User: The surface in question is a patch of helices on Rpo6, a small subunit of archaeal RNA polymerase, here from the TACK group. An 82-residue minibinder covers it. These are the starting sequences.
Target, Rpo6 (possibly one domain of it): MLSTYDSPSSSSDVRSSTSKILIGPPRLTSYEKARIVGARALQIALGAPILINVESEKFSSIDIAIMELESGVLPLTIRRVKPDGSWQDIPLSWLIGGIKRFKY
Starting binder: DKIDEIVAEIIELLAKYTDYESPEVRRLIKELGKLVLRGIDEKQIEKIEKKVEKMPEEDRELMKAYLDIAKMALEIKKKEKQ

Computed backbone of the complex, before any changes:
């Protein structure tokens, strides 16, 4: 466990976002990324509207799906389940902190 | 066909962005991509699923994600109605 008393303890931006997540890490796992990006990339390849402003000719459907994911425009909820059967539905926006600053 | 090519490409490119994979997972992902490109069916998916059942939990979950993508190719082809 990381120290809870480090220098930014009075700043609760990261703590607010990550303390809401009760199951799993405060970011998307590789399993979650693969499922989300793969499904979205397929939709894009089949002609679904792109949710971000990019020149689609310059990027693969995978790249666009990753950019959409990281921009926080995908309206998805992730269900994480513990072995004991307890679960949490986590808005995708809570898990995409790698490039985007938390705004809440 | 076109759907098979798209899904096989998605599977190969996703492996590039996976945070963790064992050599066995990497081998199975490549095998899955080749099968999808040639027209995967439910029987071939079940065969890979049985191999995955014996893997560690982390590997099983990652392989399940790739198998779900391959299954989407099969579902789309079924909707096109042969």
């Amino acid at each position: 466990m990381l120290s809870t008393y480090d220098s930014p303890s009075s700043s609760s931006d990261v703590r607010s976002s990550t303390s809401k997540i009760l199951i799993g890490p405060p970011r998307l796992t590789s399993y979650e990324k693969a499922r989300i990006v793969g499904a979205r990339a397929l939709q894009i390849a089949l002609g679904a509207p792109i949710l971000i402003n990019v020149e689609s000719e310059k990027f693969s459907s995978i790249d666009i799906a990753i950019m959409e994911l990281e921009s926080g425009v995908l309206p998805l909820t992730i269900r994480r389940v513990k072995p004991d059967g307890s679960w949490q539905d986590i808005p995708l926006s809570w898990l995409i902190g790698g490039i985007k600053r938390f705004k809440y | 066909d076109k759907i098979d090519e798209i899904v096989a490409e998605i599977i190969e490119l996703l492996a590039k962005y996976t945070d963790y994979e064992s050599p066995e997972v990497r081998r199975l992902i490549k095998e899955l991509g080749k099968l999808v490109l040639r027209g995967i069916d439910e029987k071939q998916i079940e065969k890979i699923e049985k191999k995955v059942e014996k893997m560690p939990e982390e590997d099983r979950e990652l392989m399940k994600a790739y198998l779900d993508i391959a299954k989407m190719a099969l579902e789309i082809k079924k909707k096109e109605k042969q």
What does the binder meet there?

Reply: Mostly a greasy groove with a charged, aromatic edge. In the target, G38, A39, A41, L42, A45 and L46 line the groove, and I62 and I66 form a second oily wall beside D63. Y31, A34 and R35 make the edge. The binder lays two helices across this. On helix 1, I3, I6, V7, I10, L13, L14 and Y17 face the groove and the I62 wall. On helix 4, E61, A65 and D68 face Y31 and R35, while I69, M72 and I76 reach the groove. All of this is computed, not measured: the structures are models, and every verdict on binding comes from a predicted interface.

User: Take L13→E/L62→Q, one mutation on helix 1 and one on helix 4. Is this mutant predicted to be a stronger binder?

Reply: Yes, stronger, by prediction, and it becomes the running best. L13 rests against the target's I62, and E13 still does. L62 only grazes S30, Y31 and A34, and Q62 has no lasting contact. Elsewhere, the binder's D68 gains a hydrogen bond to Y31, while A65 loses R35 and M72 loses L42. Perhaps polar side chains suit these lightly held positions better than leucine, but the two mutations came together, so neither can claim the gain.

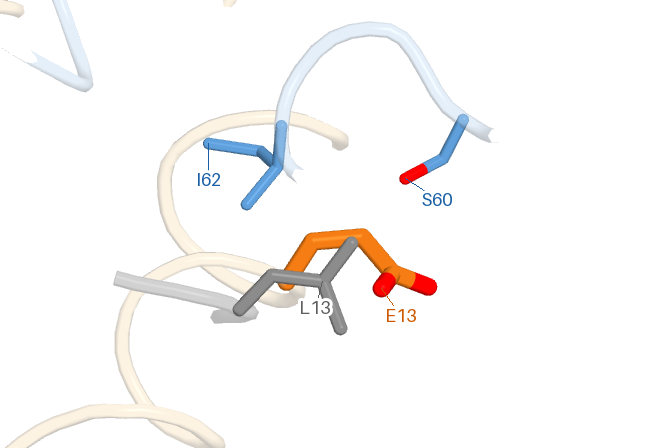
Close-up of L13→E with target residues S60 and I62; the old side chain is gray, the new one orange and the target blue. Only one of the repeated predictions is pictured each time, with dashes for its possible hydrogen bonds; some don't hold up in repeat predictions, and the text doesn't count them.

User: Next is K64→E on helix 4, which swaps a positive charge for a negative one. With respect to Rpo6, is the mutant predicted to improve on the running best?

Reply: No, the two are predicted to be roughly equal, so the running best stays. K64 lies against the target's Y31, and E64 does the same. Y17 of the binder also picks up a contact with Y104 of the target. The likely reason for the small effect is that the new charge finds no charged partner in this model.

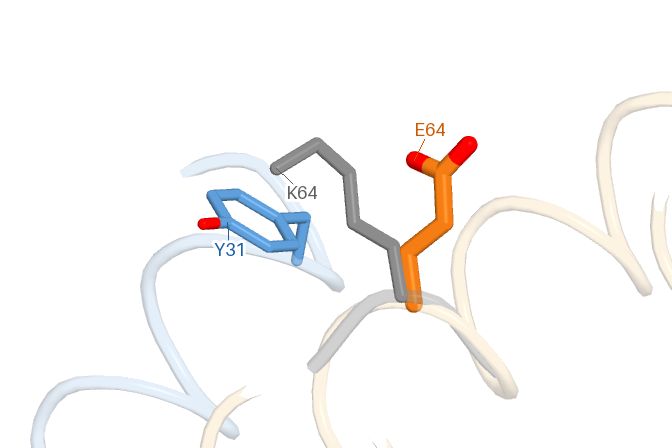
Close-up of K64→E with target residue Y31.

User: Y17→H/M72→W changes a tyrosine near the end of helix 1 and a methionine on helix 4. Can this mutant out-bind the running best?

Reply: No, it is predicted to fall far short, and it is dropped. Y17 touches I62, I66 and F102 of the target and hydrogen-bonds to D63; M72 sits on R35 and A39. In the mutant, neither H17 nor W72 is placed reliably, so the model cannot show what replaces those contacts. Tryptophan is much bulkier than methionine and may not fit, but the damage can't be assigned to either mutation alone.

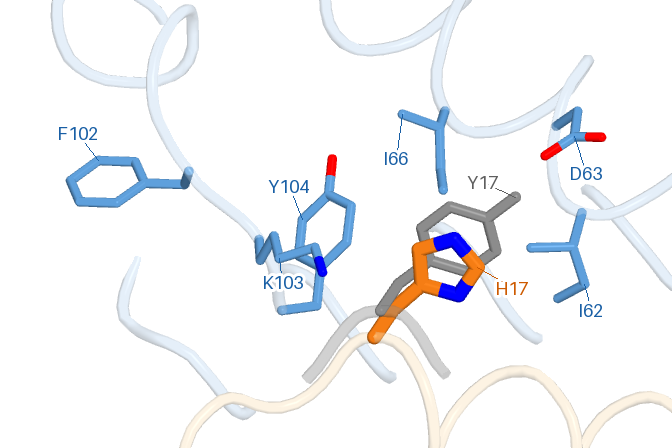
Close-up of Y17→H with target residues I62, D63, I66, F102, K103 and Y104.

User: P56→S sits in a loop of the binder. Does it improve binding, or is it a liability?

Reply: It is predicted to improve binding, and it joins the running best. Neither P56 nor S56 has a lasting contact with the target, so any effect must be indirect. On helix 4, A65 regains R35 and M72 regains L42. Serine lacks proline's rigid ring, which might let the helix settle differently, but the contacts don't establish that.

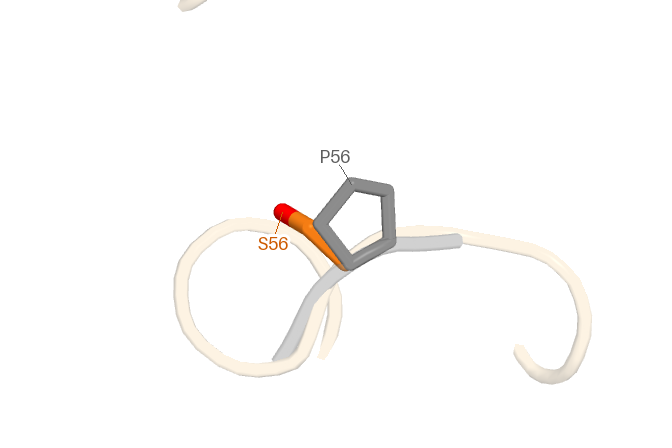
Close-up of P56→S, with no target residue close enough to be drawn.

User: Predict the outcome of I10→V, in the middle of helix 1, on complex formation with Rpo6.

Reply: Complex formation is predicted to be strongly disfavoured, so the running best is unchanged. I10 presses on the target's A41 and L42. V10 touches G38 and A41 but no longer L42. Valine is one carbon shorter, and probably fills this greasy spot less well.

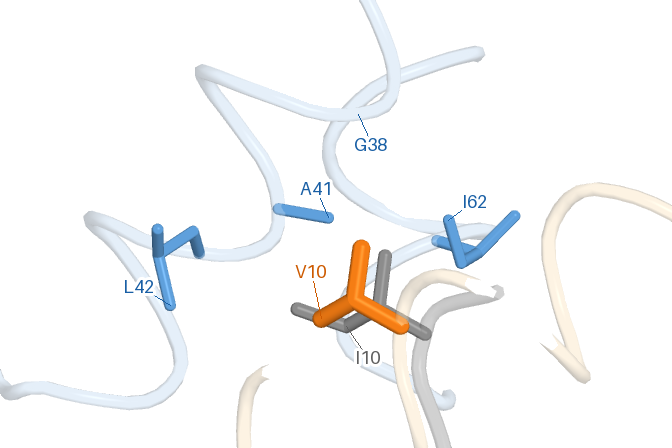
Close-up of I10→V with target residues G38, A41, L42 and I62.

User: I69→V makes the same swap on helix 4. Is it predicted to be a stronger binder?

Reply: No, it is predicted to be a far weaker one, and the running best holds. I69 rests on the target's G38, a residue with no side chain of its own. V69 has no reliable position in the model, so its contacts can't be read. The lost bulk is again a plausible cause.

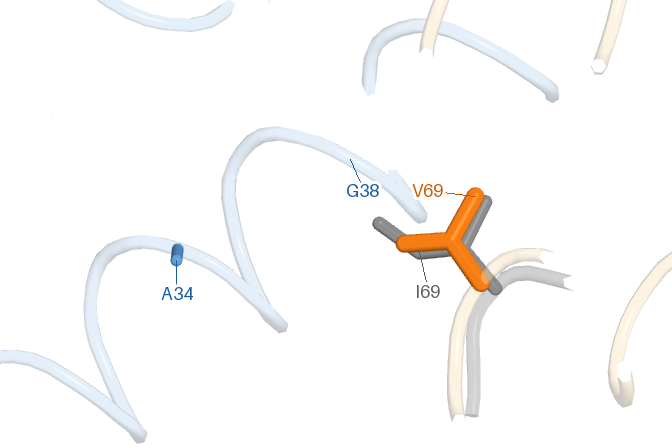
Close-up of I69→V with target residues A34 and G38.

User: Back to position 17, now with Y17→R. Is that mutant predicted to be an improvement on the running best?

Reply: Yes, a predicted improvement, and R17 is carried forward. Y17 leans on I62, I66 and Y104 of the target and hydrogen-bonds to D63. R17 gives up those oily contacts, but forms a salt bridge with D63 and lies against F102. A positive side chain beside a negative one is the likely benefit.

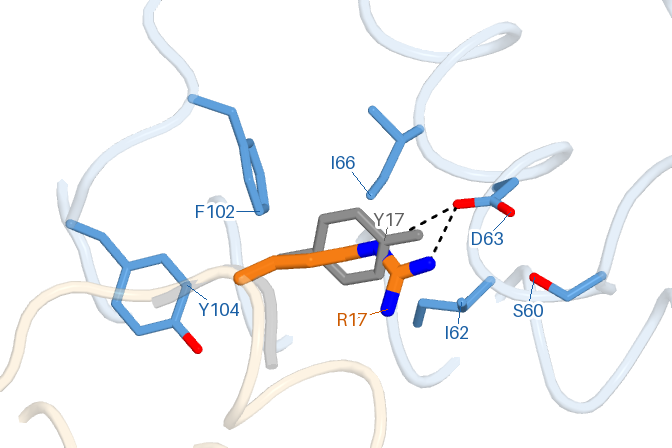
Close-up of Y17→R with target residues S60, I62, D63, I66, F102 and Y104.

User: V7→F puts a large aromatic ring on helix 1. Can it out-bind the running best?

Reply: No, it is predicted to fall far short, and V7 stays. V7 touches the target's L42; F7 keeps no lasting contact with the target at all. R17 gains I62 and I76 gains L46, yet the prediction still drops sharply. Phenylalanine is probably too large for the space beside L42.

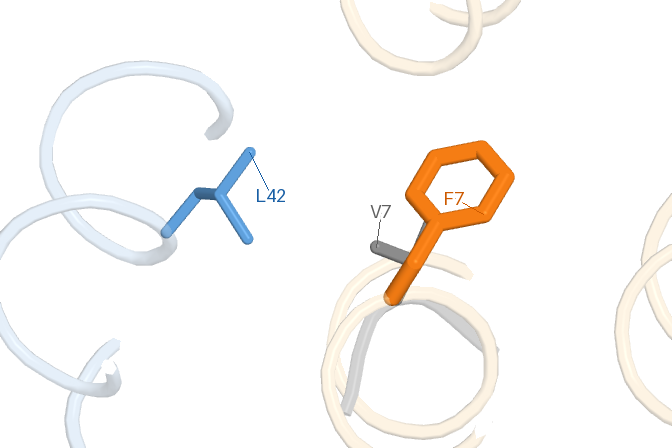
Close-up of V7→F with target residue L42.

User: R17→E reverses the charge at position 17. Does it improve binding, or is it a liability?

Reply: It's a liability, and a large one by prediction, so R17 remains. R17 pairs with the target's D63 and touches F102. E17 still touches F102 and adds I66, but its negative charge now sits near the negative D63. M72 also loses R35 and L42. Repulsion between like charges is the likely reason.

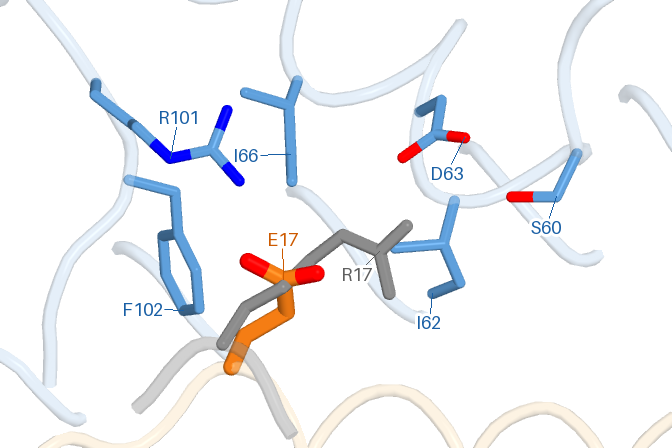
Close-up of R17→E with target residues S60, I62, D63, I66, R101 and F102.

User: I10→L keeps position 10 greasy and the same size. What is the predicted outcome for complex formation?

Reply: Complex formation is predicted to be strongly disfavoured, and I10 stays. I10 contacts G38, A41 and L42 of the target. L10 keeps A41 and L42, swaps G38 for I62, and is still oily. Around it, R17 gains I62, but L14 loses I62, D68 loses its hydrogen bond to Y31, and M72 loses R35. Leucine branches at a different point from isoleucine, so shape may matter here as well as greasiness, though the contacts alone don't explain so large a drop.

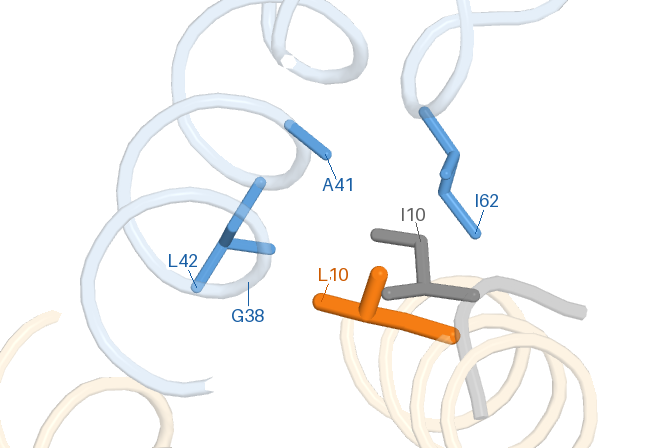
Close-up of I10→L with target residues G38, A41, L42 and I62.

User: I10→R/E21→I puts a charge at position 10 and a greasy side chain in the loop after helix 1. Is this mutant a stronger binder?

Reply: No, it is predicted to be far weaker, and it is not kept. I10 has its usual place against G38, A41 and L42, while E21 has no lasting contact with the target. Neither R10 nor I21 is modelled reliably. A charged side chain is poorly suited to an oily groove, which probably hurts, though the mutations were not separated.

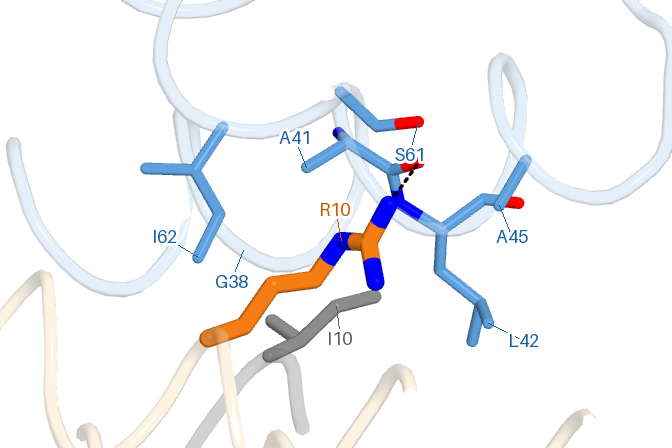
Close-up of I10→R with target residues G38, A41, L42, A45, S61 and I62.

User: I10→Y/T18→V tries an aromatic at position 10, along with a loop change. With respect to Rpo6, is it predicted to beat the running best?

Reply: No, it is a large step backward by prediction, and the running best stands. I10 again covers G38, A41 and L42, and T18 touches the target's Y104. Y10 and V18 both lack a dependable position. Tyrosine is much bigger than isoleucine and may not fit, but T18→V could also contribute.

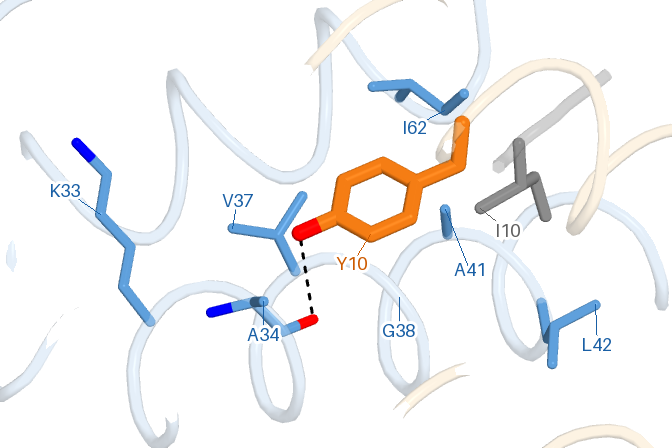
Close-up of I10→Y with target residues K33, A34, V37, G38, A41, L42 and I62.

User: V7→A/K64→E shrinks a helix 1 side chain and brings back the charge swap on helix 4. Can this mutant out-bind the running best?

Reply: Yes, it is predicted to, and both mutations are carried forward. V7 sits on the target's L42, which A7 scarcely reaches. K64 lies on Y31, whereas E64 now contacts R35 and forms a salt bridge with it. The whole binder shifts: I10 and R17 gain I62, and Y20 gains S30, while E13 loses I62 and L14 loses A34 and I62. Opposite charges meeting at R35 may help. K64→E alone was predicted neutral in an earlier background, so the gain may need V7→A or the changed setting; the trials don't separate these.

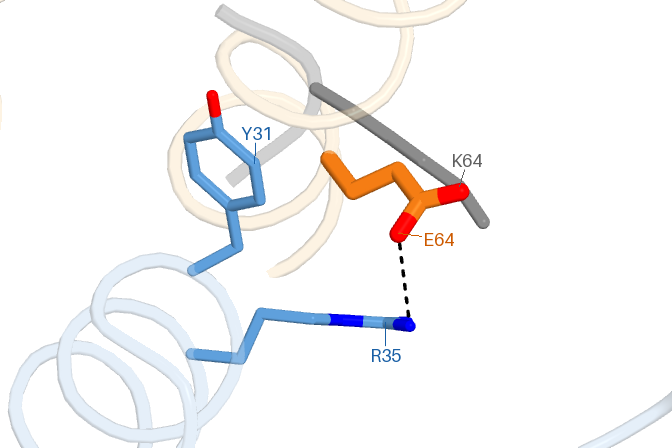
Close-up of K64→E with target residues Y31 and R35.

User: E61→A trims a charged side chain on helix 4 down to a methyl group. Does it improve binding, or is it a liability?

Reply: Neither; it's predicted to be neutral, so the running best keeps E61. E61 rests on the target's Y31, and A61 does too. The charge at this position seems to contribute little.

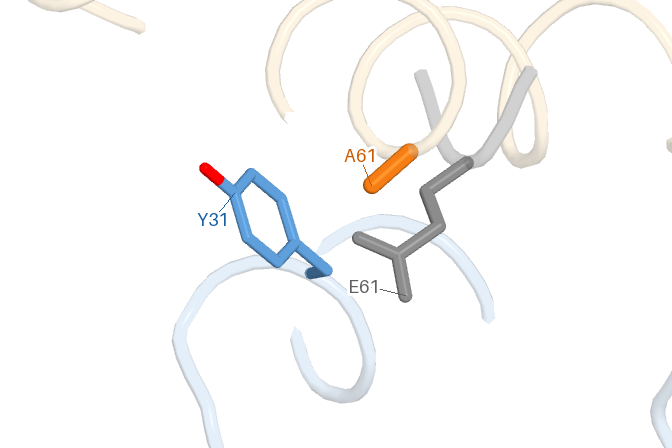
Close-up of E61→A with target residue Y31.

User: E61→M/I76→T puts a longer greasy side chain at position 61 and a smaller, more polar one further along helix 4. Predict its effect on complex formation.

Reply: It is predicted to leave complex formation about unaffected, and the running best stays. M61 holds on to Y31, just as E61 does. I76 hardly meets the target's L46, while T76 makes a fuller contact. Neither change seems to matter much, though opposing effects could be cancelling out.

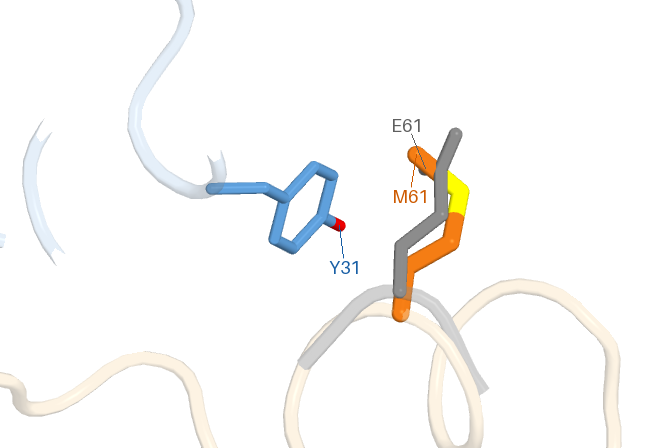
Close-up of E61→M with target residue Y31.

User: A65→I places a bulky side chain on helix 4, where there is a small one. Is it a stronger binder?

Reply: No, it's predicted to be a weaker binder, and A65 stays. A65 touches A34 and R35 of the target, and I65 touches both as well. The losses lie elsewhere: I10 lets go of I62, and Y20 of S30 and Y31, while M72 gains Q43. The extra bulk may push the binder slightly out of place.

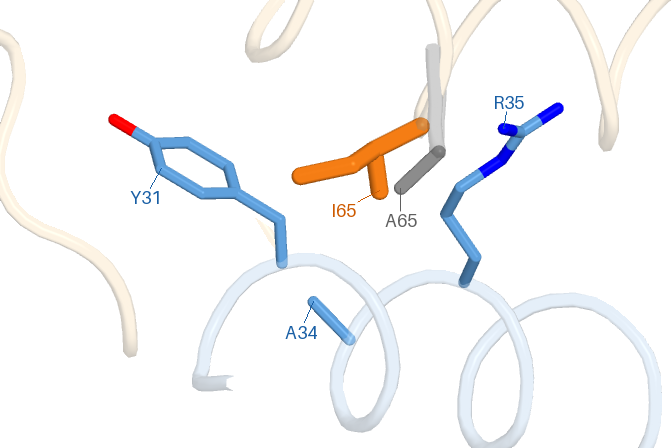
Close-up of A65→I with target residues Y31, A34 and R35.

User: Which design is the overall best, and what does it carry?

Reply: It is the V7→A/K64→E mutant, which also carries L13→E, L62→Q, P56→S and Y17→R. It is predicted to bind far better than the start, with a confidently modelled interface. Whether it binds in reality is unknown.
Final binder: DKIDEIAAEIIEELAKRTDYESPEVRRLIKELGKLVLRGIDEKQIEKIEKKVEKMSEEDREQMEAYLDIAKMALEIKKKEKQ

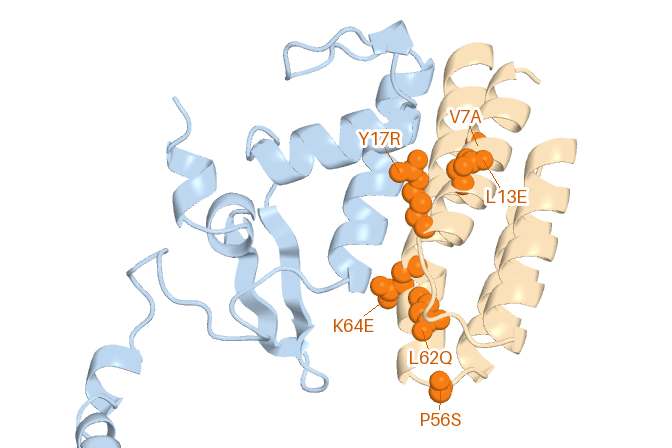
The whole final complex, with the target pale blue, the binder pale orange and the side chains that differ from the start as orange spheres.

User: So what does this target want from a binder?

Reply: The predictions favor a greasy core with charges matched at its edges. At position 10, facing A41, L42 and I62, they favor isoleucine: valine and leucine each fared far worse alone, as did arginine and tyrosine alongside second mutations. Position 69, over G38, also favors isoleucine over valine. Position 65, against A34 and R35, favors a small alanine over isoleucine. Position 7, near L42, disfavors phenylalanine; alanine is accepted there, though it was tried only with K64→E.

At the edges, charge is the guide. Position 17 favors a positive side chain to pair with D63, and a negative one there is strongly disfavoured. R35 is met by negative side chains at D68 and E64, although the value of E64 seems to depend on its setting. Y31 is less demanding: position 61 accepts glutamate or alanine, and methionine was neutral alongside I76→T.

What to avoid, then, is reshaping the isoleucines in the groove, adding bulk where the helices sit close, and placing a negative charge beside D63. The P56→S gain is a reminder that a residue with no target contact can still shift the prediction, for reasons the contacts don't show.